Target, a DUF3291 domain-containing protein from the Terrabacteria group: MAAEPSDGVSAQQERREAGATVVATRLQLRGWRKLRRFFQVNRAVERQLRADPRLVSYRLRADFIRLQFSTMLIWTADAPIDGFVWTGNHLGAVNAFDEIAVRERSAFVRWQTANPDDVTWSECRDRLAVKEQSS
Starting binder, a 69-residue minibinder: SKEKKIELLKEEIEEAKEIIELFKRMEEEIKASGGGNEESLKQIRQGIEVFKFLLKKLKKKLEEVKKNN

In silico complex, binder last:
Amino acid sequence: MAAEPSDGVSAQQERREAGATVVATRLQLRGWRKLRRFFQVNRAVERQLRADPRLVSYRLRADFIRLQFSTMLIWTADAPIDGFVWTGNHLGAVNAFDEIAVRERSAFVRWQTANPDDVTWSECRDRLAVKEQSS
Amino acid sequence: SKEKKIELLKEEIEEAKEIIELFKRMEEEIKASGGGNEESLKQIRQGIEVFKFLLKKLKKKLEEVKKNN
């Protein structure tokens, strides 16, 4: 009596071992009157993100007191992120950035990780703070 | 001028009301999804309260400007 073979184990193991690219952002809005425009732009970017099979996860954290919005994107390690950034709805967001946000108090960082499940908001915050200081 | 201040405050009041209504719709969507994301609900409820407070302050300021001198 032969057991049923399972072909899926190898692919899942390879994804876990390949690692990931993390992109973290913090965006400081110019003021509360920019919120509607921010959500309009952000919703369009989310549609583009959800359509990309190389996006592993997306998380958004909002601080409505400080008007600060943070994202954590986990991409497959080989994702062509620059191609995503300069096209579609995300290009529209790039073009609207200075209208909506304070560039000097906003930042983004990108790094590779072998353990994408271990990425935390604290790590994102720390890396963003280092990037802001070197700017 | 006083008249320009009043006009600007009325615009801000309407914008704050619209944002509160937007947040209320978002809260209902999150609740209707059935998979309660407590962090998302906490954040949107914070937003509603922040903007209710802002709206109250704007209305108070408008009345002060109308009464002033």

Every structure and every binding outcome described here was computed, and none was measured in the laboratory.

## Step 1: F51Y

The first mutation, F51Y, was made in the binder's second helix, and the variant scored far below the working design, which at this point was the starting binder. Phe51 had rested against the target's Trp32 and Leu35, and Tyr51 still touched both. Two hydrogen bonds even appeared elsewhere: one from the backbone of the binder's Glu18 to the target's Arg36, and one from the binder's Gln43 to the backbone of the target's Ala62. The likely problem was the added hydroxyl, a polar group placed in a greasy contact, although the contact list alone does not account for so large a drop. Phe51 stayed.

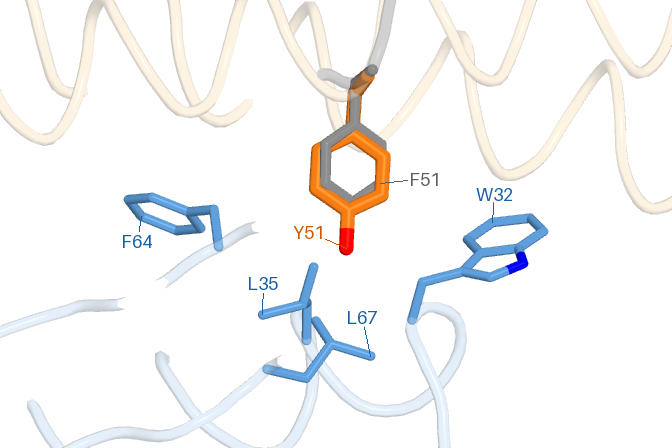
Close-up of F51Y near the target's Trp32, Leu35, Phe64 and Leu67, with the old side chain in gray, the new one in orange and the target's residues in blue. Dashes in these pictures mark polar contacts in a single prediction; the description keeps to bonds found in a majority of the models.

## Step 2: L58V

L58V shortened a side chain near the end of the second helix, and the result was a much poorer predicted binder. Leu58 had only grazed the target's Trp32. With Val58, the model no longer settled on a trustworthy placement of the binder, so no new contacts can be read. Valine is smaller than leucine and may have reached Trp32 less well, but such a light contact does not really explain the size of the loss. The working design kept Leu58.

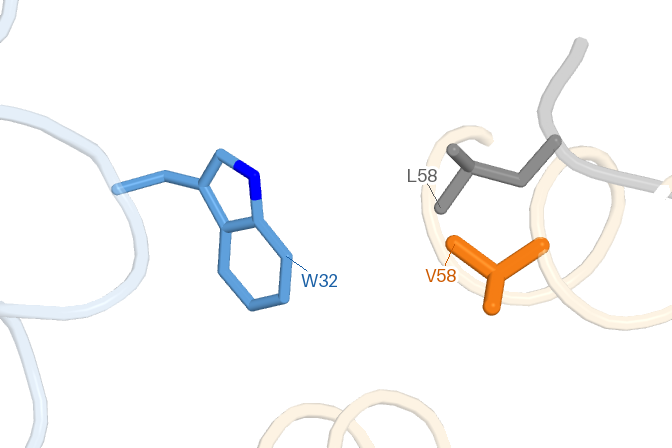
Close-up of L58V beside the target's Trp32.

## Step 3: F23L

The mutation F23L, in the first helix, gave a variant that was superior by the score, and it became the new working design. Phe23 had sat against the target's Phe39 and Phe64, and the smaller Leu23 touched the same two residues. The binder's Gln43 also gained a hydrogen bond to the backbone of the target's Ala62. That bond had appeared in step 1 without rescuing the variant, so it is unlikely to be the whole story. A plausible reading is that this greasy spot accepted a compact, non-aromatic side chain more easily than a ring.

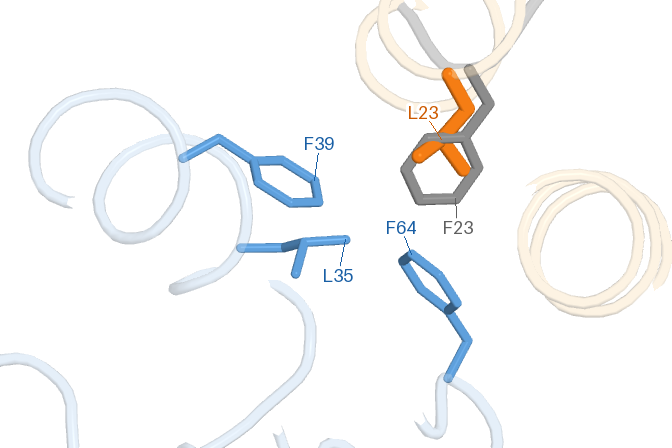
Close-up of F23L near the target's Leu35, Phe39 and Phe64.

## Step 4: I44V and Q46R

Two mutations in the second helix, I44V and Q46R, were made together, and the pair was expected to reduce affinity. Ile44 had touched the target's Phe64, while the smaller Val44 made no lasting contact. Gln46 had hydrogen-bonded to the backbone of Phe64 and rested on the target's Ile65, and Arg46 did neither.

Some contacts were gained: the binder's Leu22 reached Arg36, and its Glu39 formed a salt bridge with Arg59. Gln43 moved its hydrogen bond from the backbone of Ala62 to that of Leu60. These gains apparently did not make up for what was lost around Phe64, but the pair cannot show which mutation cost more. The design from step 3 was kept.

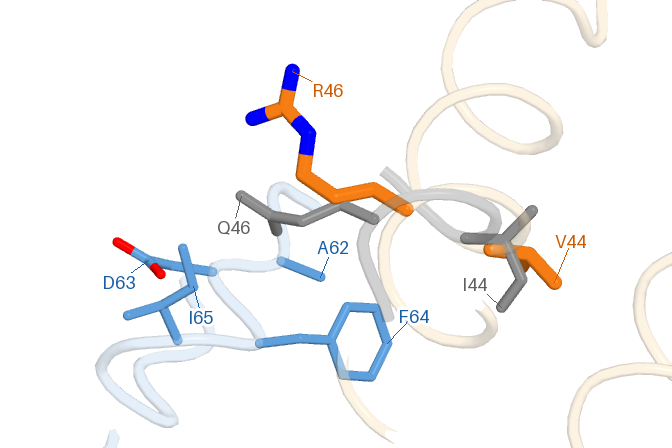
Close-up of I44V and Q46R near the target's Ala62, Asp63, Phe64 and Ile65.

## Step 5: V50L

V50L enlarged a side chain in the second helix, and the variant scored below the working design. Val50 had only brushed the target's Phe64 and Ile65, whereas Leu50 made firm contact with both, and the binder's Ile19 now reached Arg36. In exchange, Gln46 lost its hydrogen bond to the backbone of Phe64 and its contact with Ile65. The bulkier leucine may have crowded out Gln46, which would make this a case of more greasy contact at the price of a polar one. Val50 remained.

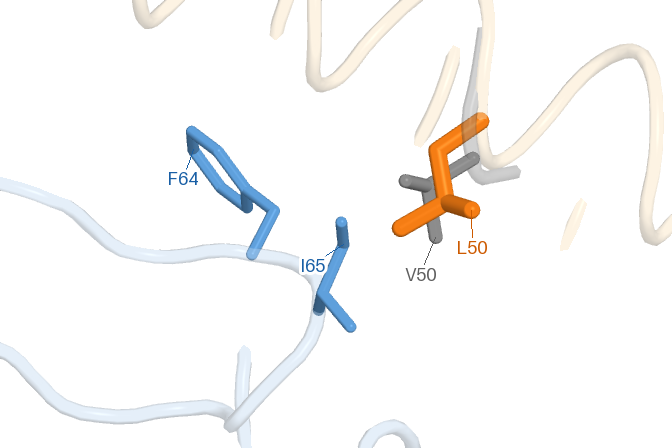
Close-up of V50L near the target's Phe64 and Ile65.

## Step 6: L23W and Q46Y

Here L23W in the first helix was combined with Q46Y in the second, and the double variant was far inferior by the score. Leu23 had covered the target's Phe39 and Phe64, and Gln46 had held the backbone of Phe64 and touched Ile65. With both aromatic residues in place, the prediction gave no reliable position for the binder, so nothing can be said about replacement contacts. Two large rings may simply have been too much bulk around Phe64, but the blame cannot be divided between them. Neither mutation was carried forward.

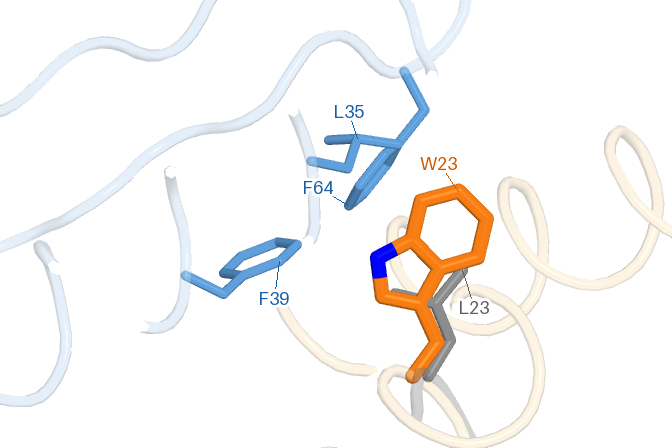
Close-up of L23W near the target's Leu35, Phe39 and Phe64.

## Step 7: I19F

I19F, in the middle of the first helix, was expected to reduce affinity by a wide margin. Ile19 had touched the target's Trp32 and Leu35. Phe19 kept Leu35 but traded Trp32 for Phe39. The number of neighbors hardly changed, so the bulk of the ring is the likelier suspect: it probably did not fit the space that isoleucine had filled. The working design still carried Ile19.

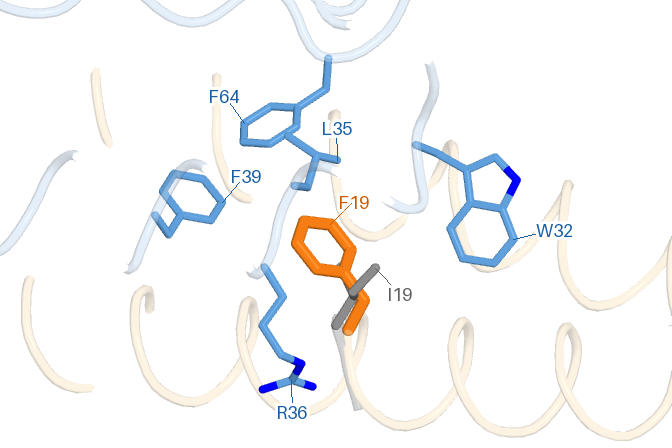
Close-up of I19F near the target's Trp32, Leu35, Arg36, Phe39 and Phe64.

## Step 8: A16Y and F51W

A16Y in the first helix and F51W in the second were tried together, and the variant was a far poorer predicted binder. Ala16 had lain against the target's Trp32, but Tyr16 found no stable partner. Trp51 left Trp32 and Leu35 for Phe64, and the whole binder shifted on the target. The binder's Glu12 lost its contact with Trp32 and its salt bridge with Arg33, and Glu15 lost its own bridge to Arg33. Glu18 took over both Trp32 and Arg33, and Leu22 reached Arg36. Added bulk at two tight places probably pushed the helices out of position, though the pair does not show which mutation did more. The working design was unchanged.

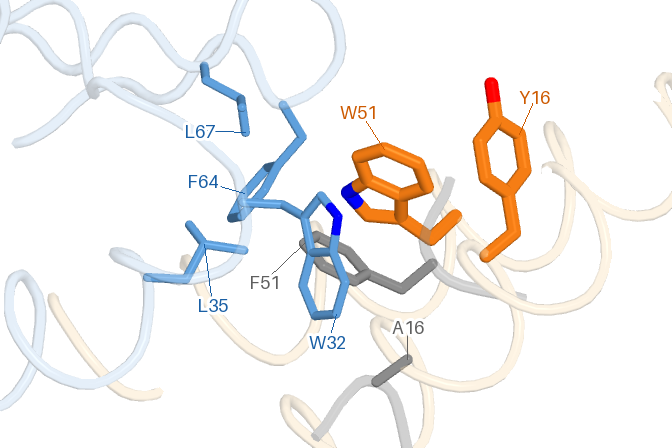
Close-up of A16Y and F51W near the target's Trp32, Leu35, Phe64 and Leu67.

## Step 9: L23K and V50L

L23K joined V50L, the mutation already seen in step 5, and the pair scored far below the working design. Leu23 had sat on the target's Phe39 and Phe64, and Val50 had skimmed Phe64 and Ile65. The prediction for the variant was too uncertain to assign contacts. Since V50L alone had done less damage, Lys23 probably added to the loss, as would be expected of a charged group set against two phenylalanines. Leu23 and Val50 both stayed.

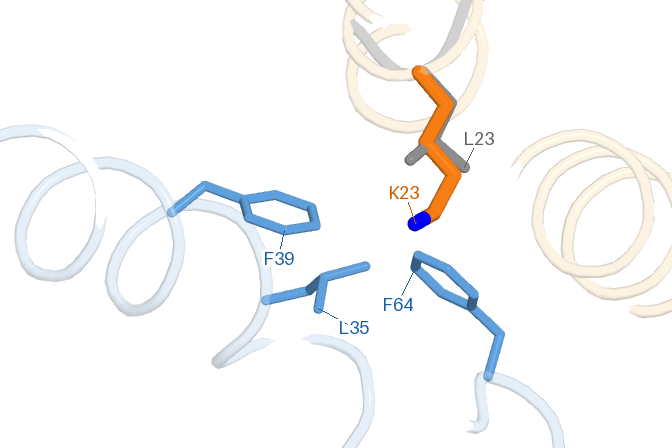
Close-up of L23K near the target's Leu35, Phe39 and Phe64, with the variant laid onto the earlier design's pose.

## Step 10: A16S and G47V

The mutations A16S, in the first helix, and G47V, in the second, together produced a much poorer predicted binder. Ala16 had rested on the target's Trp32, and Gly47 had passed close to Phe64 with little real contact. Once more the model could not place the variant with confidence. Serine brought polarity to a greasy contact and valine brought bulk where there had been no side chain, so either could have hurt, and the test does not separate them. The earlier residues were retained.

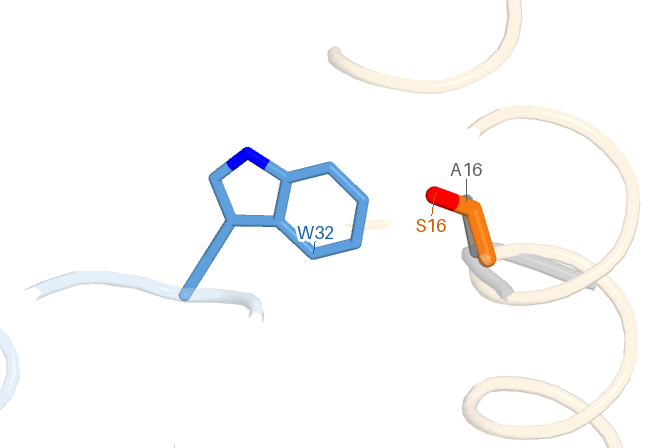
Close-up of A16S beside the target's Trp32, with the variant laid onto the earlier design's pose.

## Step 11: L54M

L54M, in the second helix, was inferior by the score. Leu54 had pressed against the target's Trp32, and Met54 did the same. The one recorded loss lay elsewhere: Gln46 no longer hydrogen-bonded to the backbone of Phe64. That may have contributed, but the contacts leave most of the result unexplained. Leu54 was kept.

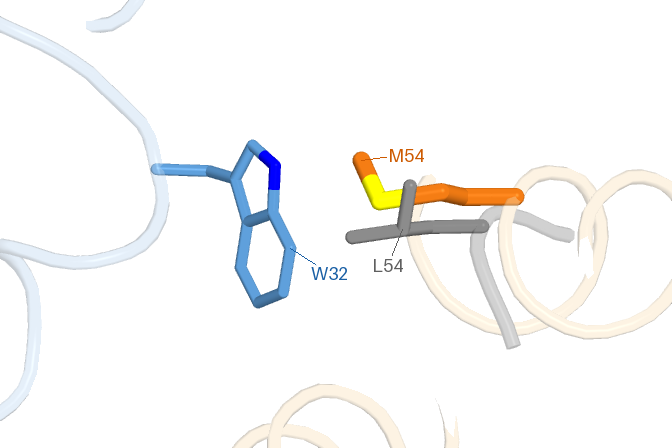
Close-up of L54M beside the target's Trp32.

## Step 12: E18L and Q43D

E18L in the first helix and Q43D in the second were made together, and the pair was expected to enhance affinity, so both entered the working design. Glu18 had met the target's Arg36 through a salt bridge and a backbone hydrogen bond, and Leu18 lay against that same arginine instead. Gln43 had touched Arg61 and Ala62 and hydrogen-bonded to the backbone of Ala62. Asp43 kept that bond and added a salt bridge with Arg61.

Around them, the binder's Glu15 moved its salt bridge from Arg33 to Arg36, and Ile19 and Leu22 also reached Arg36. The new pairing of opposite charges at Arg61 is a sensible reason for the gain, but the two mutations were never tested apart.

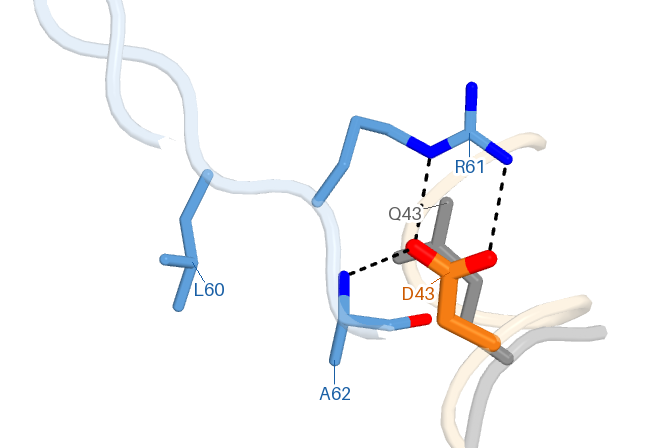
Close-up of Q43D near the target's Leu60, Arg61 and Ala62.

## Step 13: E12L

E12L, near the start of the first helix, left the score essentially level with that of the working design. Glu12 had touched the target's Trp32 and Arg33 and formed a salt bridge with Arg33. Leu12 kept both contacts but gave up the bridge. Greasy contact with Trp32 may have offset the lost charge pairing. With no clear gain, Glu12 stayed.

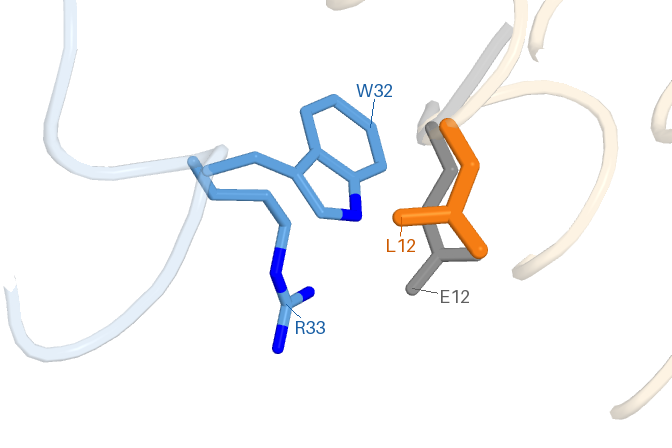
Close-up of E12L near the target's Trp32 and Arg33.

## Step 14: L18F

L18F revisited a position changed in step 12, and the variant was neither a better nor a poorer predicted binder. Phe18 lay against the target's Arg36, as Leu18 had. Leu23 gained contact with Phe39, while Leu22 lost Arg36. This spot apparently tolerated either greasy side chain. Leu18 was retained.

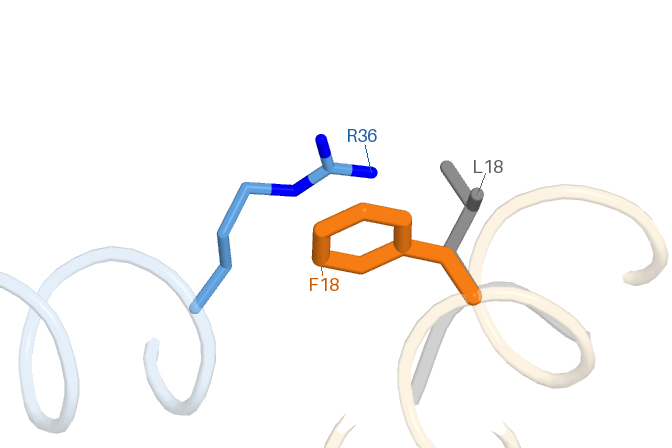
Close-up of L18F beside the target's Arg36.

## Step 15: L22V

With L22V, also in the first helix, no real change in affinity was expected. Leu22 had touched the target's Arg36 and Phe39, and the shorter Val22 kept only Phe39. Leu23 picked up a contact with Phe39, which may have compensated. The working design went on with Leu22.

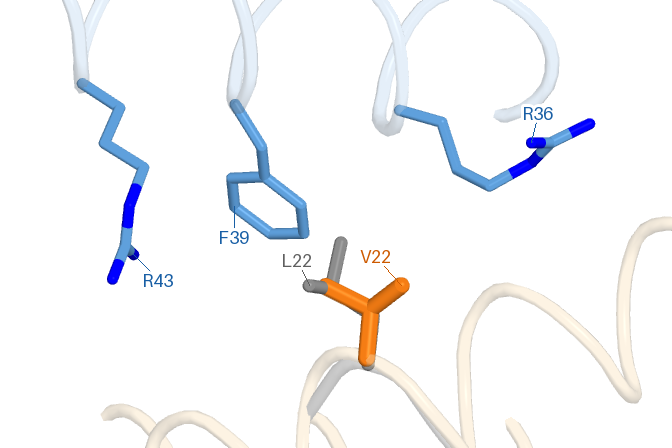
Close-up of L22V near the target's Arg36, Phe39 and Arg43.

## Step 16: I19T and S40L

I19T in the first helix and S40L in the second were combined, and the score stayed about where it was. Ile19 had touched the target's Trp32, Leu35 and Arg36, while the smaller, more polar Thr19 kept only Leu35. Ser40 had just reached Leu60, and Leu40 made a fuller contact there. Gln46 lost both its hydrogen bond to the backbone of Phe64 and its contact with Ile65. The new greasy contact at Leu60 may have balanced the losses, but the pair hides each mutation's own effect. Neither was adopted.

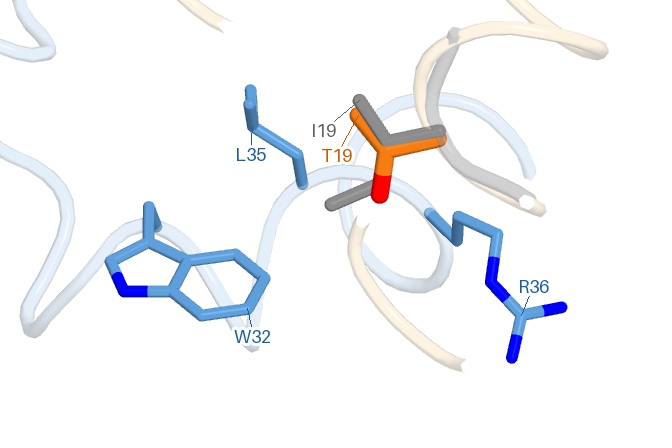
Close-up of I19T near the target's Trp32, Leu35 and Arg36.

## Step 17: E12K

E12K reversed the charge at a position already tested in step 13, and the variant was on a par with the working design. Lys12 still touched the target's Trp32 and Arg33, but the salt bridge with Arg33 was gone, and Ile44 lost its contact with Phe64. Like charges near Arg33 might have been expected to hurt, yet the prediction showed no clear cost. Glu12 was kept.

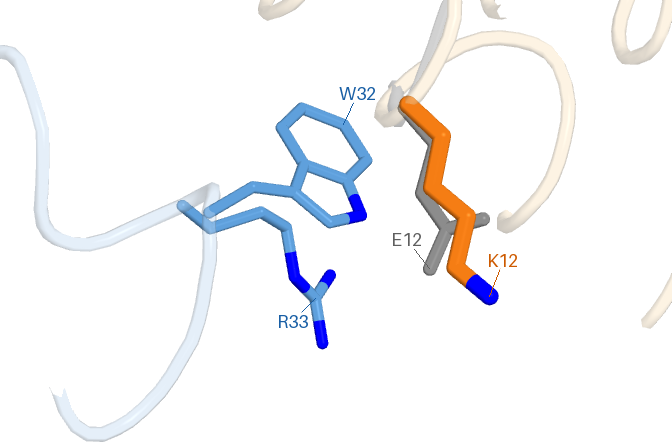
Close-up of E12K near the target's Trp32 and Arg33.

## The final design

The best design overall was the one reached in step 12, which carries F23L, E18L and Q43D. It was a far better predicted binder than the start, and its modelled interface was confident.

Final binder: SKEKKIELLKEEIEEAKLIIELLKRMEEEIKASGGGNEESLKDIRQGIEVFKFLLKKLKKKLEEVKKNN

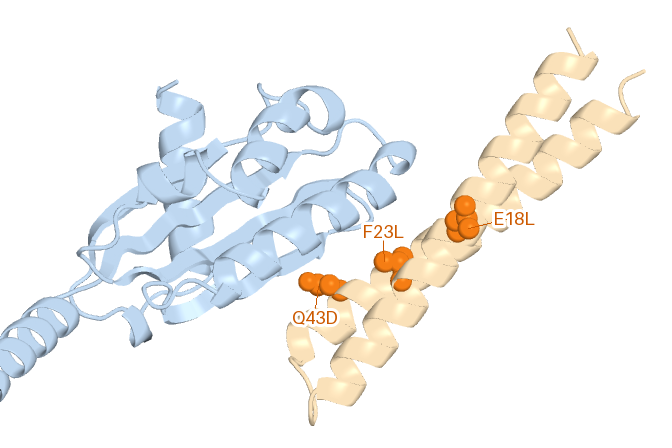
The whole final complex, with the target in pale blue, the binder in pale orange and the side chains that differ from the start shown as orange spheres.

## What this target wants from a binder

The predictions favor a greasy core around the target's Trp32, Leu35, Phe39 and Phe64. Phe51, Leu54 and Leu58 should stay as they are, since every change tried there lost ground, although F51W was tested only alongside A16Y. Position 23 favors leucine over phenylalanine; tryptophan and lysine did badly there, but only in pairs. Position 19 suits a side chain no bulkier than isoleucine, and position 16 is best left as alanine, with the caution that both of its variants came with a second mutation.

At the rim, the target's arginines invite acidic partners. Asp43 paired with Arg61, and Glu39 with Arg59 and Arg61, though position 39 was never varied. Leu18 against Arg36 shows that a greasy side chain can also serve there. Glu12 seems replaceable, as its salt bridge could be lost at no clear predicted cost. Near Phe64 and Ile65, keeping Gln46 and the modest Val50 looks safest. The things to avoid are extra bulk in the tight spots and polar or charged groups pressed into the greasy core.